# A minibinder against a VapC family toxin, swap by swap

The starting design is a 94-residue helical minibinder. Its target is a type II toxin-antitoxin system VapC family toxin from a Chloroflexota bacterium.

Target sequence: MSDSLHRISVDTNVVSAIVRENEYGASYLQLLDGFTPALTYFVRGELAAARWNRPRQTRLDALLAEYRYLPDPNERTIEAFVRVTAAATSLGFGAAIGTDLWILAQTNALGLPLMSHDSNAIRTAERAGIAYFTLNRRALAQIEQDRAALT

Starting binder sequence: SEIEEKIEFLEEAQKVLMEEYKKLEEKEKKSKKGKLTEKEEEYLFTIVVNKVFERLLLEKGLKKLAKKFTDSISKLESENPEISEAVKKKLSKQ

Predicted structure:
Amino acid sequence: MSDSLHRISVDTNVVSAIVRENEYGASYLQLLDGFTPALTYFVRGELAAARWNRPRQTRLDALLAEYRYLPDPNERTIEAFVRVTAAATSLGFGAAIGTDLWILAQTNALGLPLMSHDSNAIRTAERAGIAYFTLNRRALAQIEQDRAALT
Amino acid sequence: SEIEEKIEFLEEAQKVLMEEYKKLEEKEKKSKKGKLTEKEEEYLFTIVVNKVFERLLLEKGLKKLAKKFTDSISKLESENPEISEAVKKKLSKQ
Repeated sequence: MSDSLHRISVDTNVVSAIVRENEYGASYLQLLDGFTPALTYFVRGELAAARWNRPRQTRLDALLAEYRYLPDPNERTIEAFVRVTAAATSLGFGAAIGTDLWILAQTNALGLPLMSHDSNAIRTAERAGIAYFTLNRRALAQIEQDRAALT
Repeated sequence: SEIEEKIEFLEEAQKVLMEEYKKLEEKEKKSKKGKLTEKEEEYLFTIVVNKVFERLLLEKGLKKLAKKFTDSISKLESENPEISEAVKKKLSKQ
């Protein structure tokens, strides 16, 4: 029953990196060993809409057999969406960040950390107080600049 | 309590990675000798990631899990011998 209480919300780009076997995808896969990887409703949609060749589809299916689906979005997700939108706006993104706001909102509403390789999503997560993990070096460098700009 | 522990580990790992990446960027900006190429930098970044996790897992007594990162470091070094040599040479000398 318990998801090990070590759930981590995994963004589409991390799943994609693992499936495509990118240089950092193997690292994400290893790092997920020890967490319960979980998918927001919106990441599920993005993965379902993606077009995969057969080897990649096979890898995706095998990978997702170990993943959990997070509870469906609800009113708390909308409340979180307001907060993450404010964070994105303060970073200058406006509404252009798109579906990432909903992924962040569902993650935030459930109090979970986010694993993502998207720089704007990670910067927004940091600003919104969402625990995050990324191997994206440029995102981490930009977070240092974002923090300095606030002070 | 268990979820708090995992969140704390994630936050610690992220902080250490951020510090290490900043050091790498500062070295690159200030270095006039022994500059890392883009490929050497990405290699070093990958090695640093694995070393950070190896260290943190060993600190928590998780030897078997830490060994996965030890083995990954060894594999990366063996698969990239020219880059590994160049990075070691540039970083070992003062």

Every structure and effect described here comes from computer prediction, and none has been measured.

On the binder's first helix, L10, Q14 and L17 gather around target F133, while M18 and Y21 lie against target L140. On the second, F45 and V49 cover target L135, F53 meets target L31 and F133, and E41 forms a salt bridge with target R137. The third helix brings F69 against target Q30 and L31, and K68 to target D33.

Each candidate is compared with the baseline, the best design so far. Swaps always refer to the binder.

## Y21W+E25R

In the first helix, Y21 rests against target R137 and L140, while E25 has no lasting partner. Predicted affinity is about the same with these swaps, and the baseline stays.

W21 keeps target R137 but leaves L140, binder L17 loses target F133, and R25 finds no partner. The larger ring seems to be accommodated without adding anything.

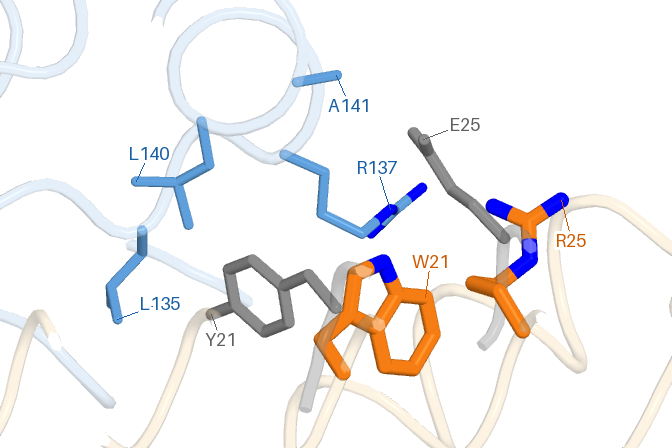
Y21W+E25R near target R137 and L140, with old side chains gray, new ones orange and target residues blue. Here and below, any dashes link polar atoms that lie close in one sampled model; the text goes by what most predictions agree on, which may be fewer bonds.

## K6R+N50Y

K6 lies against target H6 and F35 and hydrogen-bonds to the backbone of target G34. N50, in the second helix, only grazes target S27 and Q30. The modelled interaction gets stronger, and both swaps are carried forward.

R6 retains only target H6, but Y50 now lies against target S27 and Q30. The ring plausibly fills space that asparagine leaves open, though the two swaps cannot be separated.

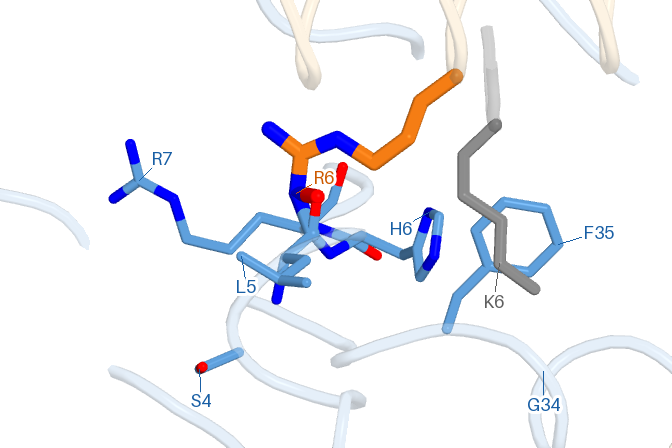
K6R beside target H6, G34 and F35.

## A13K+M18E

Both positions are in the first helix, where A13 brushes target F133 and M18 leans on target L140. This candidate comes out far behind in the prediction and is dropped.

The model cannot place it reliably, so there are no new contacts to read. Both swaps bring charge to greasy surfaces, which probably costs hydration, and E18 may also repel target E144.

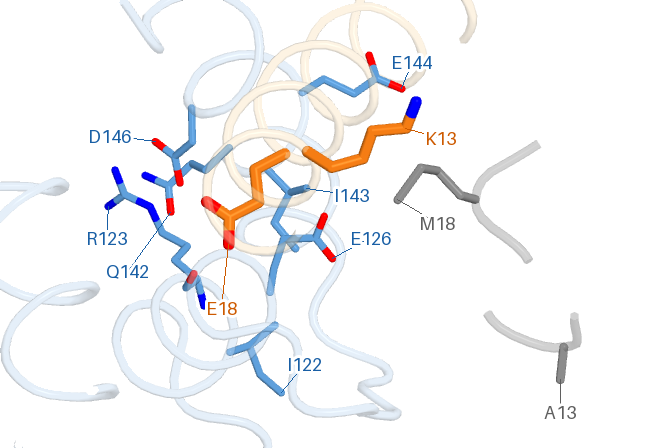
A13K+M18E laid onto the baseline's pose, near target I143, E144 and D146.

## E2D+L10M+E11D

E2, at the binder's N-terminus, touches target L5. L10 nestles among target F35, P113 and F133, and E11 skims target A131. Predicted affinity is lower, so the baseline holds.

M10 loses target P113, while D2 and D11 make only glancing contact. Branched leucine may fit this hollow better than flexible methionine, and aspartate at position 11 may also weaken the helix.

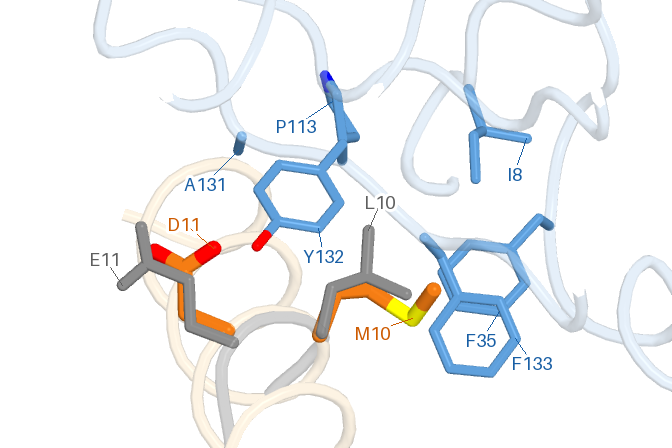
L10M+E11D by target F35, P113, A131 and F133.

## A13V+F53Y+S72E

A13 sits at the edge of target F133, F53 contacts target L31 and F133, and S72 in the third helix hydrogen-bonds to target Q30. The modelled interaction gets much weaker, and the swaps are discarded.

No dependable arrangement emerges. Tyrosine would push a hydroxyl into a nonpolar patch, but crowding by valine or losing the serine's hydrogen bond could also contribute.

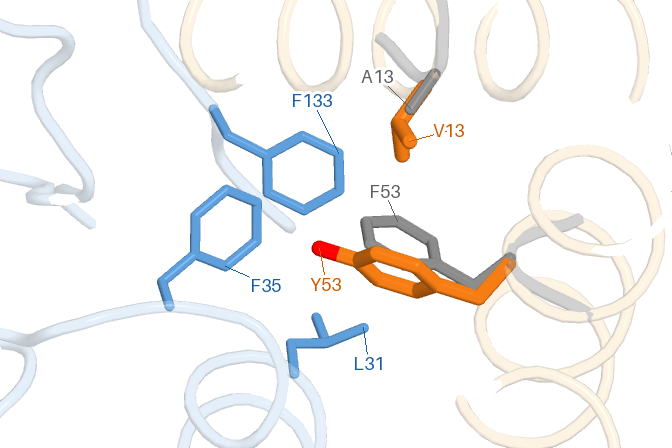
A13V+F53Y superimposed on the baseline's pose, with target L31, F35 and F133.

## Q14E+V49L+F53I

Q14 lies along target Y132, F133 and L140 and hydrogen-bonds to the backbone of target T134. V49 touches target L31 and L135, and F53 target L31 and F133. The candidate falls far behind in the prediction, leaving the baseline unchanged.

Its placement is uncertain. Glutamate lacks glutamine's hydrogen-bond donor and isoleucine lacks phenylalanine's broad face, so there is more than one plausible cause.

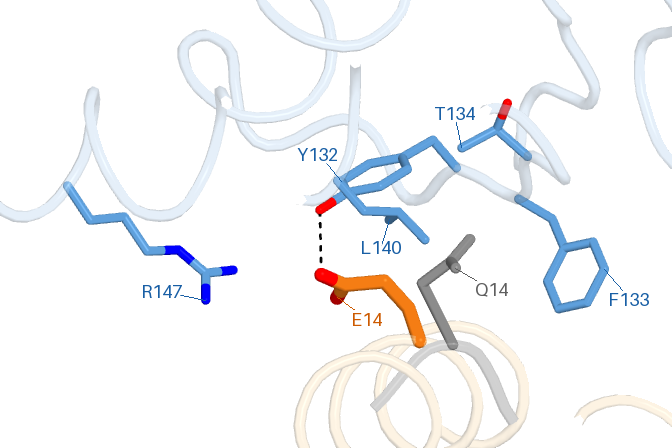
Q14E among target Y132, F133, T134 and L140.

## E25D+V49K

E25 makes no consistent contact, and V49 sits against target L31 and L135. With these swaps predicted affinity is higher, and the candidate becomes the baseline.

K49 forms a salt bridge with target E23 and a hydrogen bond with target S27, while D25 just reaches target R137. The binder shifts, bringing I3 and I7 onto target F35 and R6 to the backbone of target D33, while L10 leaves target P113. Lysine probably suits this spot because it is long enough to carry its charge to the polar rim.

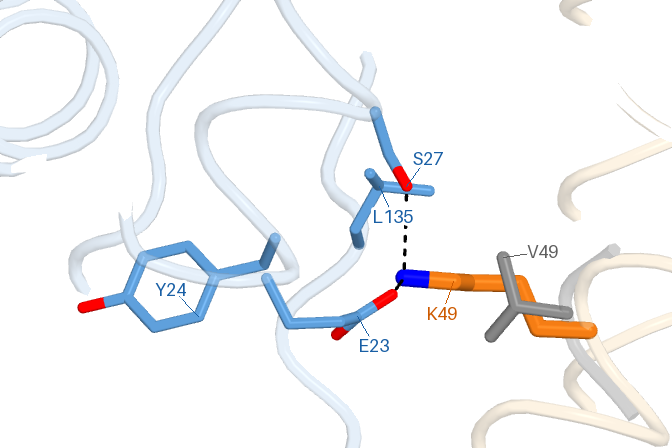
V49K with target E23, S27 and L135, the old binder laid onto the new pose.

## Y21F+K49I+F53Y

Y21 contacts target R137 and L140, K49 bonds to target E23 and S27, and F53 now covers target L31 and L135. Predicted affinity is far lower, and nothing is kept.

The model settles on no trustworthy complex. Isoleucine cannot make lysine's polar bonds, and the hydroxyl at position 53 is again a suspect. Y21F cannot be judged in this company.

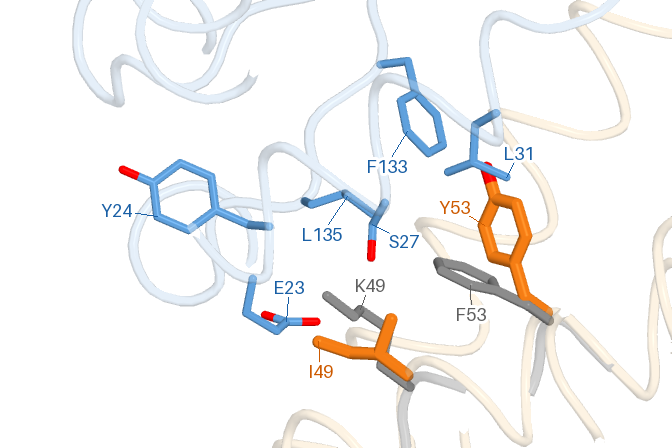
K49I+F53Y laid onto the baseline's pose, near target E23, S27, L31 and L135.

## I7L+M18V+F45D

I7 touches target F35, M18 spans target L140 and E144, and F45 lies against target R137. The modelled interaction weakens, so the baseline stands.

L7 and V18 keep those partners, but D45 scarcely reaches target R137. Binder K49 also abandons target E23 and S27 for L135. An opposite charge seems a poor substitute for a ring lying along arginine, at least when it comes on so short a side chain.

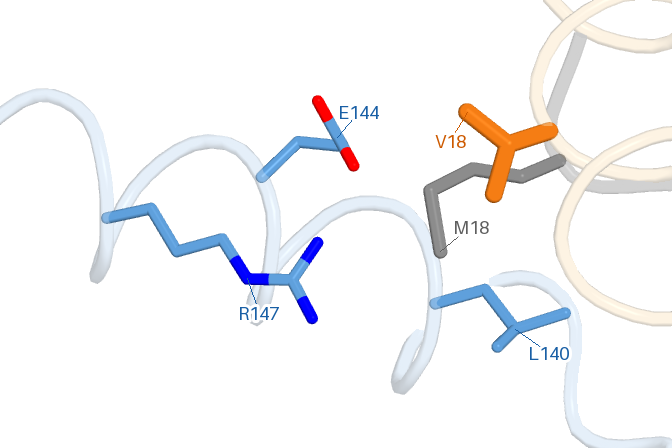
M18V next to target L140, E144 and R147.

## R6V+I7V+S72G

R6 forms a salt bridge and a backbone hydrogen bond with target D33. R6 and I7 both contact target F35, and S72 lightly touches target Q30. In the prediction this candidate finishes far behind, and it is set aside.

The binder moves: V6 meets target H6 and F35, V7 turns to target A131, and G72 has no stable contact. Losing arginine's polar bonds may release this end, and glycine may loosen the third helix.

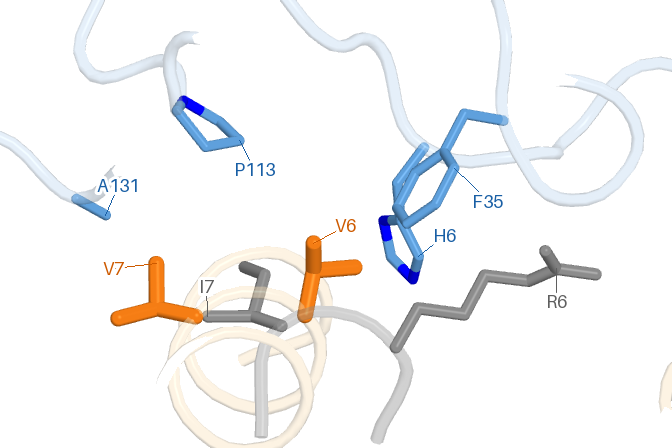
R6V+I7V near target H6, F35 and A131, the old binder laid onto the new pose.

## I7L+F53Y

I7 rests on target F35, and F53 on target L31 and L135. The modelled interaction becomes far weaker, and the baseline remains.

No reliable placement is found. I7L has already appeared in a complex that holds together, whereas every candidate with F53Y lacks one. That points to the hydroxyl, which probably has no good partner between these leucines.

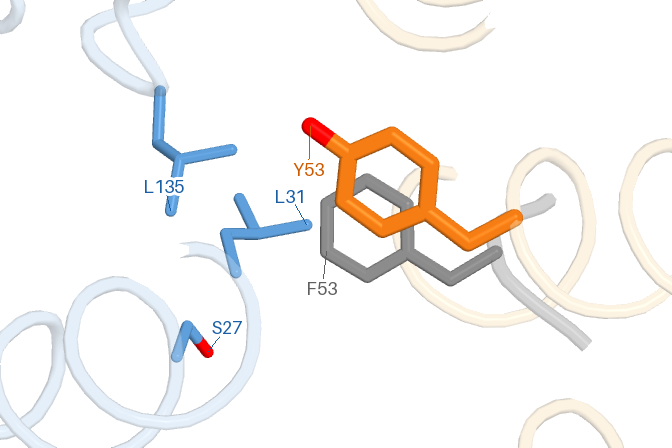
F53Y with target S27, L31 and L135.

## R6N+I7H+E41D

R6 holds target D33 and shares target F35 with I7, while E41 in the second helix grazes target R137. Predicted affinity drops steeply, and the swaps are rejected.

D41 gains a salt bridge with target R137, but the binder slides. N6 bonds to the backbone of target H6 and R7, and H7 moves to target A131. As with valine, a shorter residue at position 6 accompanies a shift, suggesting that reach matters there.

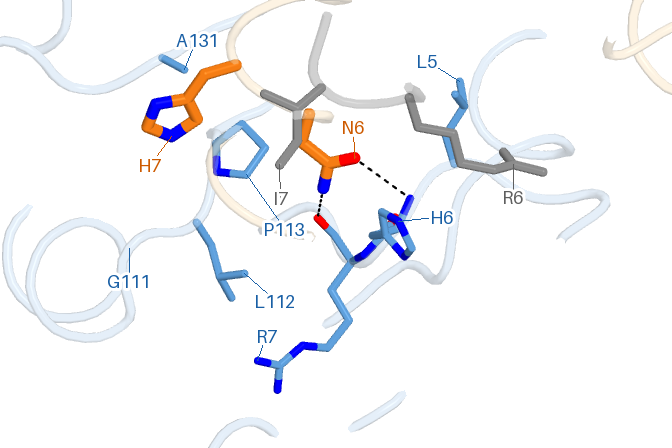
R6N+I7H near target H6, R7 and A131, the old binder laid onto the new pose.

## R6A+I7V+L65A

R6 engages target D33 and F35, I7 adjoins target F35, and L65 in the third helix leans on target Q30. This candidate trails far behind in the prediction and goes no further.

Its position on the target is unresolved. All three swaps shorten a contacting side chain, which probably removes support from two helices at once.

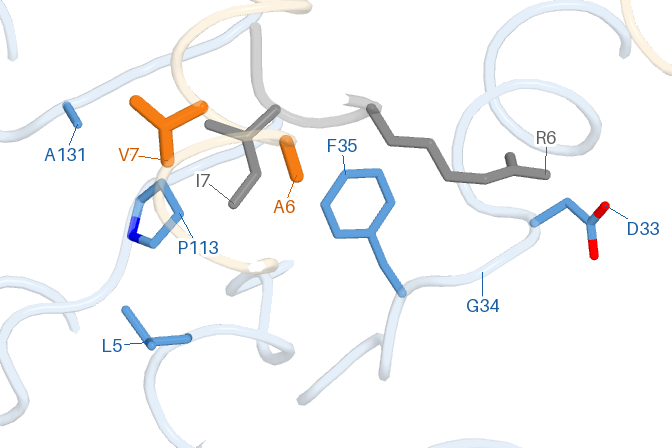
R6A+I7V laid onto the baseline's pose, by target D33, G34 and F35.

## L10M+Y50Q

L10 sits among target L31, F35 and F133, and Y50 hydrogen-bonds to target E23. The result is much lower predicted affinity, so the baseline is retained.

The model offers no convincing complex. This second setback involving M10 fits a preference for leucine, but losing tyrosine's bulk and reach could matter as much.

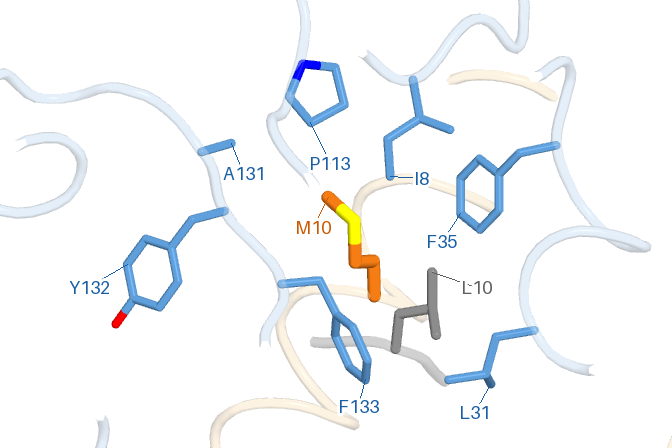
L10M surrounded by target L31, F35, P113 and F133.

## I3K+I7L+E19I

I3, in the N-terminal loop, touches target H6 and F35, and I7 also meets target F35. E19 sits near the like-charged target E144. The candidate comes out ahead in the prediction and takes over as the baseline.

K3 contacts target H6 and hydrogen-bonds to it through the backbone. L7 only brushes target F35, I19 has no settled partner, and binder F53 regains target F133. Removing the repulsion at position 19 may help, although no swap is tested alone.

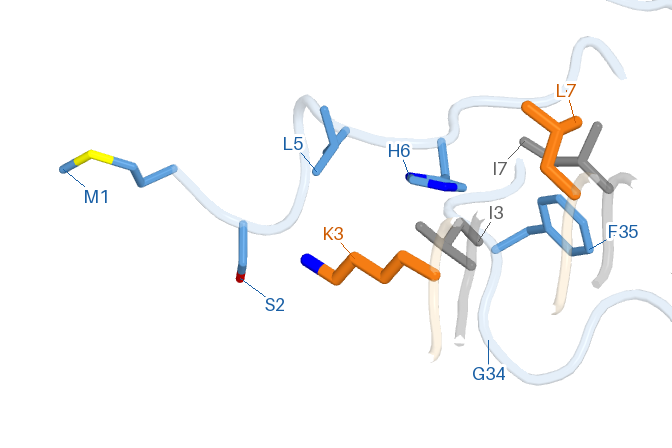
I3K+I7L near target L5, H6 and F35.

## E4N+L7S+Y21F

E4 and L7 make only faint contact with target H6 and F35, respectively, while Y21 lies against target R137 and L140. The modelled interaction strengthens, and all three swaps are kept.

N4 rests against target H6 and hydrogen-bonds to it. Binder R6 now bonds to target H6 and the backbone of target G34, and S7 has no regular contact. F21 keeps both partners, so the hydroxyl looks dispensable. The gain may come from the bonding around target H6.

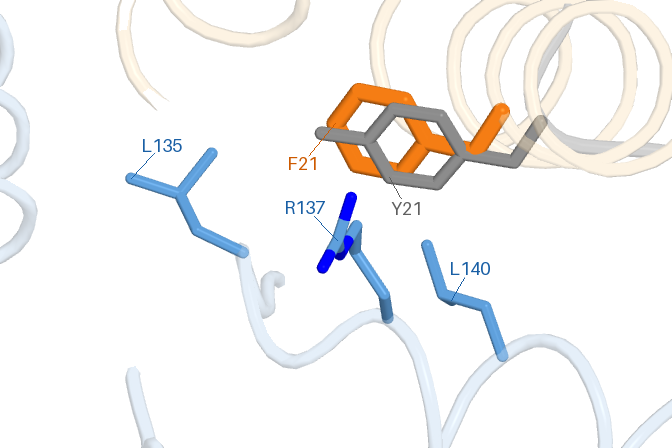
Y21F beside target L135, R137 and L140.

## What this target wants from a binder

The best design overall carries I3K+E4N+K6R+I7S+E19I+Y21F+E25D+V49K+N50Y. Its predicted affinity is far higher than the starting design's, and its interface is modelled with confidence.

Final binder sequence: SEKNERSEFLEEAQKVLMIEFKKLDEKEKKSKKGKLTEKEEEYLFTIVKYKVFERLLLEKGLKKLAKKFTDSISKLESENPEISEAVKKKLSKQ

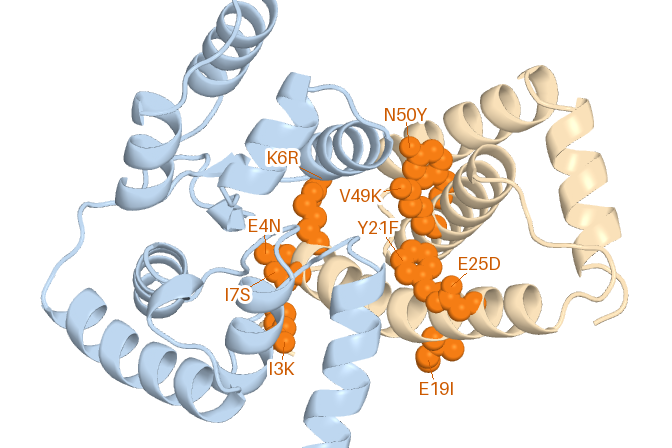
The final complex, with the target pale blue, the binder pale orange and side chains that differ from the start as orange spheres.

The predictions favor a nonpolar center, with binder L10, L17, F53 and F69 covering the patch formed by target L31, F35, P113 and F133. Binder Q14 adds a hydrogen bond to the backbone of target T134. Rings at binder positions 21 and 45 suit target R137, and an uncharged side chain at position 18 suits target L140.

Around the rim, they favor polar groups that can reach their partners: binder K49 for target E23 and S27, Y50 for target S27 and Q30, and R6 and N4 for target H6. Salt bridges from binder K22, E41 and K68 to target E144, R137 and D33, respectively, complete the edge. Binder position 7 need not be hydrophobic.

The predictions argue most clearly against tyrosine at binder position 53. They also disfavor short side chains at 6, methionine at 10, aspartate at 45 and new charges at 13, 14 or 18, though these swaps all come in combinations and their individual costs remain uncertain.